# An antibody Fv against an Aliiroseovarius helix-turn-helix transcriptional regulator

The target, whose residues carry no prefix: MSYTSKTDTPEEFLTIPQAAGLLGIPTTTLRRAVKCGIVPSYRPLGQRVRVRLSEIIAVIEAQKVGGQRDG

The starting Fv, numbered sequentially along its heavy (H:) and light (L:) chains: VH: EVQLQQSGAELVKPGASVKLSCTSSGFTSIVNKVQWVKQRPEEGLEWIGRINVYLGFIKYDPKFQGKATITVDTSSNTAYLQLNSLTSEDTALYYCTRLLRTPSSLRDYWGQGTLVTVSA VL: DIQMTQSPASLSASVGETVTITCRASGNIDAQLSWFQQKQGKSPQLLVYSLFNFQDGVPSRFSGSGSGTQYSLKINSLQPEDFGTYYCQHYNSDRATFGGGTKLEIK

Computed backbone of the complex, before any changes:
């Protein structure tokens, strides 16, 4: 399957492993958040669950409480 | 605008350690990972490891276990790469890189690179 | 552990030609693959992530394809600004692995 570059295409749907890899978080952490309904998810035509990266980031940002973590 | 500013070039002796820095400016969400990448002169890219800054998850390529330590200071928006027990194989350009989600796509940002030269 | 084999290692082409760069994984990577471009003396830059999601500003002459263990980046009507070194990268939540790179030079 081939795709060309475009600038106004709707955001692509990712599998949970794909999104977890891009965010650098455990796949199990993201999968649990999807199961709990915290992260919006989609099951097109009953197929494997899909997520959008922007929505995951927005959820994480909304749950952020102004602390900092020691490195 | 987002910028990643890396610390200056290092000239070090074998066996020493060095700590490189990568400071983010232009404030962005810290939900994305910070990655470190090695490039020896005239060679390809090697992934060293990453830290998810918000959640604290750290991973390294097995080749860099024990060699590299990645840390972050969130109060200064600075990530660090420490390299131990330096040898000539560690002479390389070291990049930091981050991802930021824009409304239409995912945007990557790279520092300018820090050259580490290990010379006897 | 997933190893990435990129071919060709170098490629000479003229402006206007079409080129294809291939990356082969040692196992199924489920389209968790990105392509990067590095111009001489510059930092690398992401072109496409998760196979099909091109960055803003990447010209439509760039296209990707592949599944399973083999993936390709195709550049139609090559332009002067396209010359440089291209890297594929497999990634997951645990680590990332770059291919060896393809140096694309002007003929």

All structures and effects on binding come from a prediction model, not from measurement.

## The heavy-chain loops and their light-chain neighbours

The first mutant has glutamine in place of H:Leu106, a CDR-H3 residue lying against Leu22 and Leu53, and tyrosine in place of L:Phe52, which has no stable contact. Computed binding goes down. L:Tyr52 reaches Tyr3, but H:Gln106 finds no lasting partner, and the L:Asp30 salt bridge to Arg48 disappears. Lost hydrophobic packing may contribute, though the replacements cannot be separated.

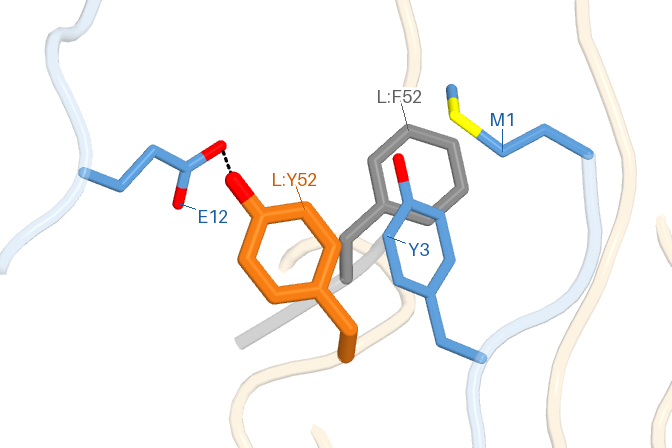
Tyrosine in place of L:Phe52 near Met1, Tyr3 and Glu12, with the old side chain gray, the new one orange and target residues blue. In every panel, a dashed line is a polar contact in that particular model; the description keeps to bonds found in a majority of the models.

In CDR-H2, phenylalanine goes in place of H:Leu55, which only grazes Ile25. This is predicted to strengthen binding, and the mutant becomes the current lead. The ring rests on both Ile25 and Ile60, probably covering hydrophobic surface that leucine cannot reach.

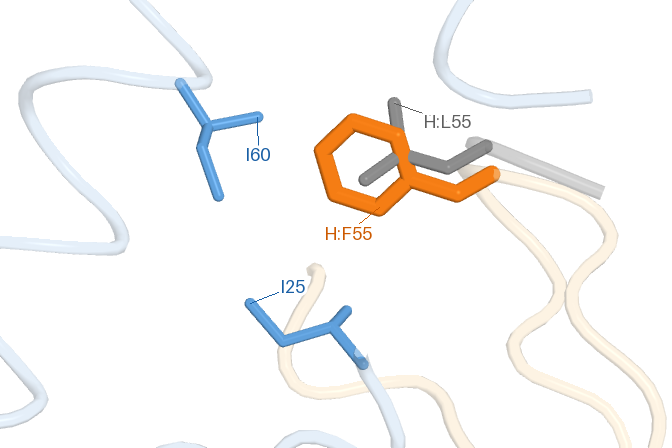
Phenylalanine in place of H:Leu55, with Ile25 and Ile60.

Next come lysine in place of H:Leu99, which brushes Leu22, and arginine in place of H:Leu106, the partner of Leu22 and Leu53. The pair is predicted to be neutral and is not kept. H:Lys99 makes no stable contact, while H:Arg106 forms a salt bridge with Glu12. The pose shifts, bringing H:Arg101 onto Leu22 and H:Pro103 onto Leu53, so gains may simply offset losses.

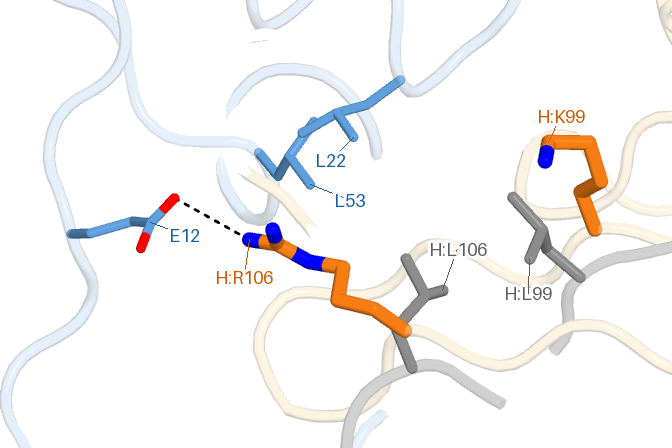
Arginine in place of H:Leu106 and lysine in place of H:Leu99 near Glu12, Leu22 and Leu53, with the old binder laid onto the new pose.

H:Asn52 hydrogen-bonds to the Leu23 backbone, and L:Ser93, in CDR-L3, sits against Ala20 and Pro26. With aspartate in place of H:Asn52 and glycine in place of L:Ser93, the Fv is far less likely to bind, by the model. No reliable pose emerges. Aspartate cannot donate a hydrogen bond to a backbone carbonyl, and glycine removes a side chain, so either could be responsible.

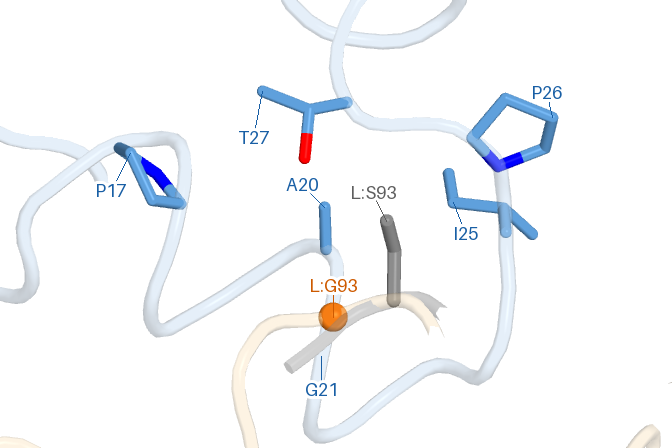
Glycine in place of L:Ser93 near Ala20, Pro26 and Thr27, with the mutant laid onto the earlier design's pose.

Isoleucine in place of L:Ser93 changes that same contact with Ala20 and Pro26 on its own. It is predicted to be strongly deleterious, and again the model cannot place the Fv with confidence. Serine's small, polar side chain may suit a site too tight for a branched hydrophobe.

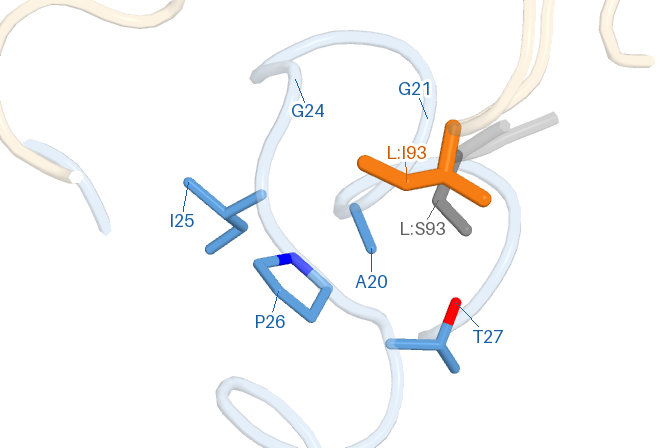
Isoleucine in place of L:Ser93, with Ala20, Gly21, Pro26 and Thr27.

In CDR-H1, phenylalanine in place of H:Ile30 enlarges a residue that just skims Ile57 and Glu61. Computed binding stays about level, and the current lead stands. The ring hardly meets Ile57, suggesting that this position is too peripheral for bulk to help.

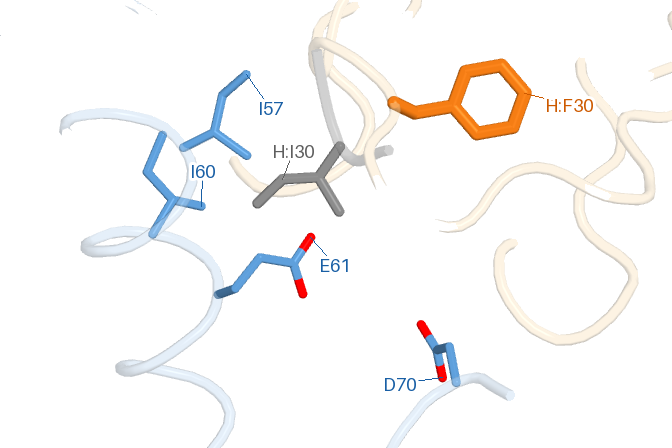
Phenylalanine in place of H:Ile30, with Ile57, Ile60 and Glu61.

## Around Leu23 and the Ile60 helix

One mutant combines glutamine in place of H:Asn52, the partner of the Leu23 backbone, with glycine in place of L:Leu51, which has no stable contact. It is more likely to bind, by the model, and both replacements enter the current lead. H:Gln52 keeps the hydrogen bond and adds packing on Gly24 and Ile25. Elsewhere, H:Ser29 bonds to Glu61 and the L:Ala31 backbone to Gln18, while some packing on Leu22 and Leu23 is lost. The longer amide plausibly fits better, but L:Gly51, though still out of contact, could help by reshaping CDR-L2.

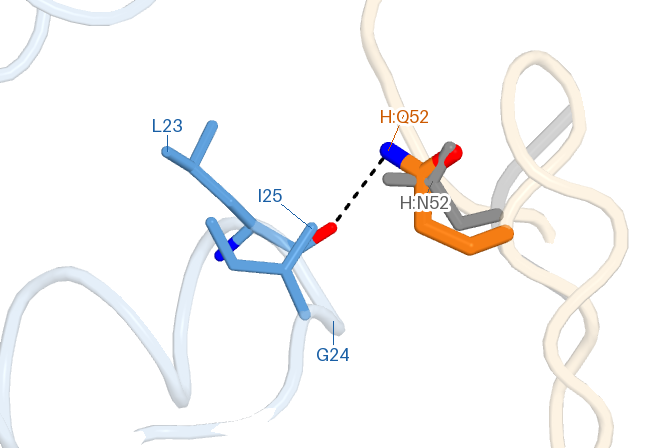
Glutamine in place of H:Asn52, with Leu23, Gly24 and Ile25.

Phenylalanine in place of H:Tyr54 removes the hydroxyl from a CDR-H2 ring lying on Ile60. The replacement is predicted to be neutral and is set aside. Contact with Ile60 persists, so the hydroxyl seems dispensable.

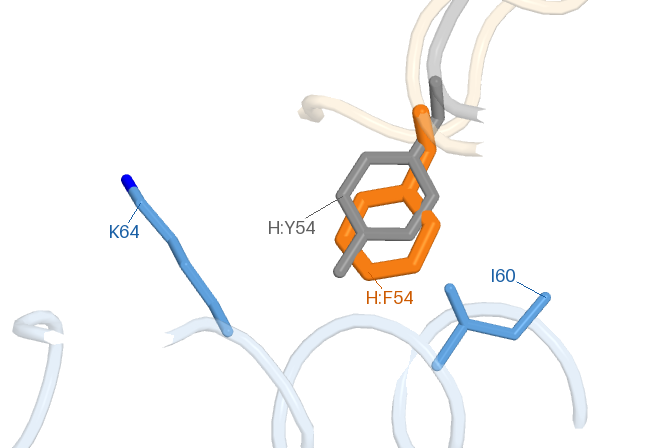
Phenylalanine in place of H:Tyr54, with Ile60 and Lys64.

Asparagine in place of H:Tyr54 removes that ring from Ile60 altogether. Computed binding hardly moves, and tyrosine stays. Asparagine still reaches Ile60, although H:Ser29 and H:Val31 lose contacts with the same helix. Apparently this position does not need an aromatic residue.

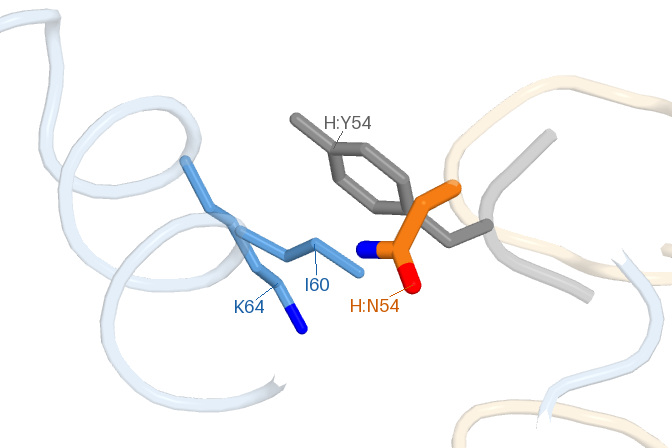
Asparagine in place of H:Tyr54, with Ile60 and Lys64.

H:Val31, in CDR-H1, lies against Ile57, Ile60 and Glu61. Methionine in place of this valine is predicted to leave binding essentially unchanged and is not adopted. It keeps Ile57 but exchanges the other partners for Leu22 and Leu23, which looks like an even trade.

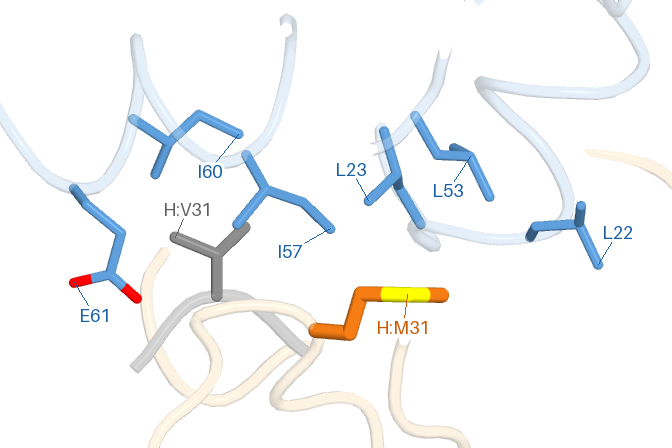
Methionine in place of H:Val31, with Leu22, Leu23, Ile57, Ile60 and Glu61.

## Around Gly21 and Gln18

Leucine in place of H:Lys33 alters a side chain that leans on Leu22 and hydrogen-bonds to the backbone of Gly21 and Leu22. This is predicted to weaken binding. Leucine touches only Gly24, and H:Arg50 and H:Gln52 also lose packing. The lysine probably caps carbonyls exposed at the end of the target helix, which a hydrocarbon cannot do.

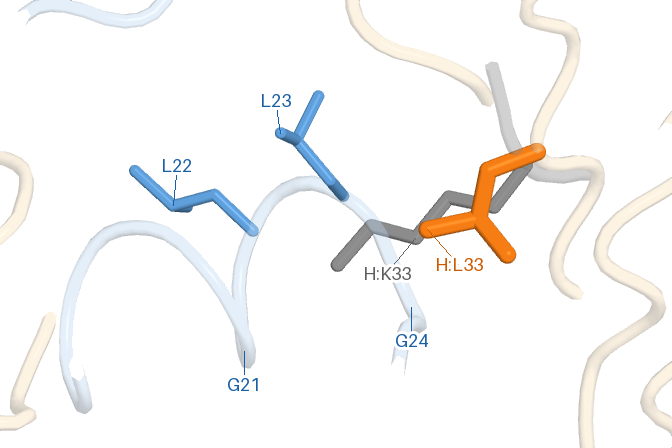
Leucine in place of H:Lys33, with Gly21, Leu22, Leu23 and Gly24.

In CDR-L3, tyrosine goes in place of L:Asn92, which only brushes Gly21. Computed binding falls. The tyrosine finds no stable partner and the pose shifts, breaking the L:Gln32 hydrogen bond to Pro17 and pulling L:Ser93 off Pro26. The added bulk seems to unsettle its neighbours.

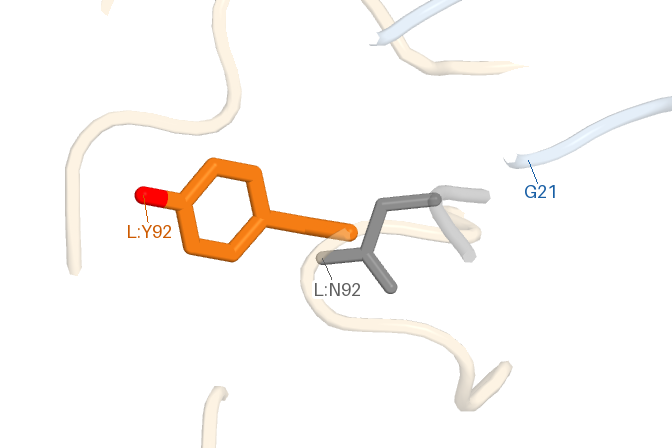
Tyrosine in place of L:Asn92, with Gly21.

Next door, leucine in place of L:Tyr91 shrinks a residue resting on Gly21 and Leu22. The replacement is predicted to be beneficial and joins the current lead. Leucine keeps both partners, H:Leu106 regains Leu22, and the L:Ser50 backbone bonds to Gln18, although the H:Ser29 bond to Glu61 goes. A smaller hydrophobe may let the surrounding loops settle closer.

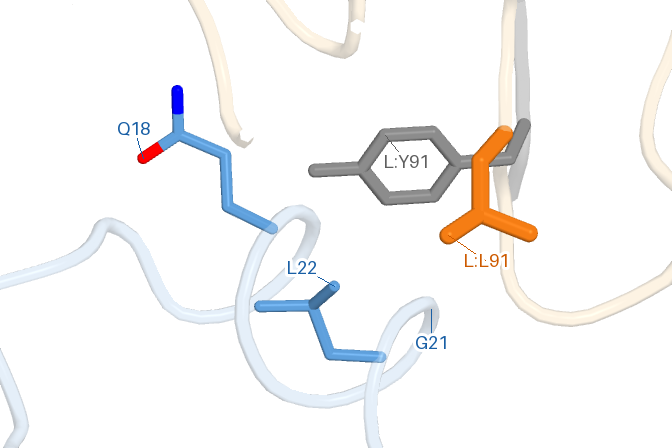
Leucine in place of L:Tyr91, with Gln18, Gly21 and Leu22.

L:Ser50, in CDR-L2, now sits against Gln18 and bonds to it through its backbone. Arginine in place of this serine is predicted to weaken binding sharply. With no trustworthy pose there are no contacts to explain the result, though a long, charged side chain may not fit so close to the helix.

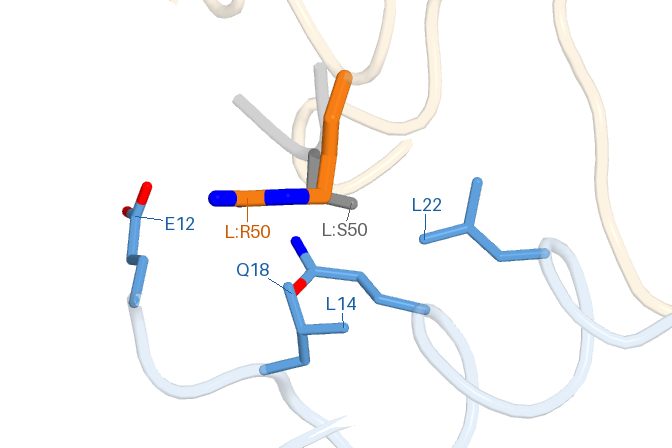
Arginine in place of L:Ser50, with Glu12, Leu14, Gln18 and Leu22.

## The Ile25 and Ile60 patch

Tyrosine in place of H:Phe55 adds a hydroxyl to the ring spanning Ile25 and Ile60. It is predicted to be neutral, so phenylalanine stays. The packing survives and a hydrogen bond to Gln63 appears, perhaps worth little more than the bonds to water it displaces.

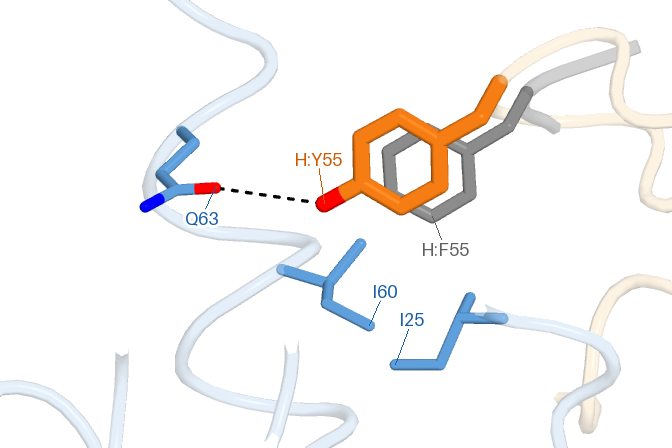
Tyrosine in place of H:Phe55, with Ile25, Ile60 and Gln63.

## The whole interface

The best design carries H:Gln52, H:Phe55, L:Gly51 and L:Leu91, and is far more likely to bind than the starting Fv, by the model.

Its sequence: VH: EVQLQQSGAELVKPGASVKLSCTSSGFTSIVNKVQWVKQRPEEGLEWIGRIQVYFGFIKYDPKFQGKATITVDTSSNTAYLQLNSLTSEDTALYYCTRLLRTPSSLRDYWGQGTLVTVSA VL: DIQMTQSPASLSASVGETVTITCRASGNIDAQLSWFQQKQGKSPQLLVYSGFNFQDGVPSRFSGSGSGTQYSLKINSLQPEDFGTYYCQHLNSDRATFGGGTKLEIK

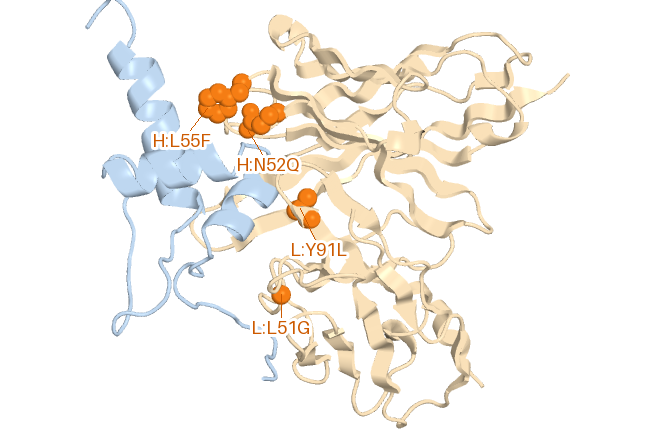
The final complex, with the target pale blue, the Fv pale orange and side chains that differ from the start as orange spheres.

The predictions favor hydrogen-bond donors facing the target backbone from Gly21 to Gly24, supplied by H:Lys33, H:Gln52 and H:Arg50, with hydrophobic packing on either side. That means an aromatic ring at H:55 over Ile25 and Ile60, and leucine rather than tyrosine at L:91 against Gly21 and Leu22. H:Leu106 covers Leu22 and Leu53, although arginine is tolerated there alongside H:Lys99. H:Phe57, H:Arg101, the L:Asp30 salt bridge to Arg48 and light-chain contacts with Tyr3 to Ser5 extend the modelled interface, but their contributions are untested.

The predictions also favor small residues at L:50, L:92 and L:93, and serine at L:93 bonds to Thr27 in the final model. Bulky side chains at these positions are best avoided, as is a hydrophobe in place of H:Lys33. H:30, H:31 and H:54 tolerate the replacements tried but show no computed gain from them.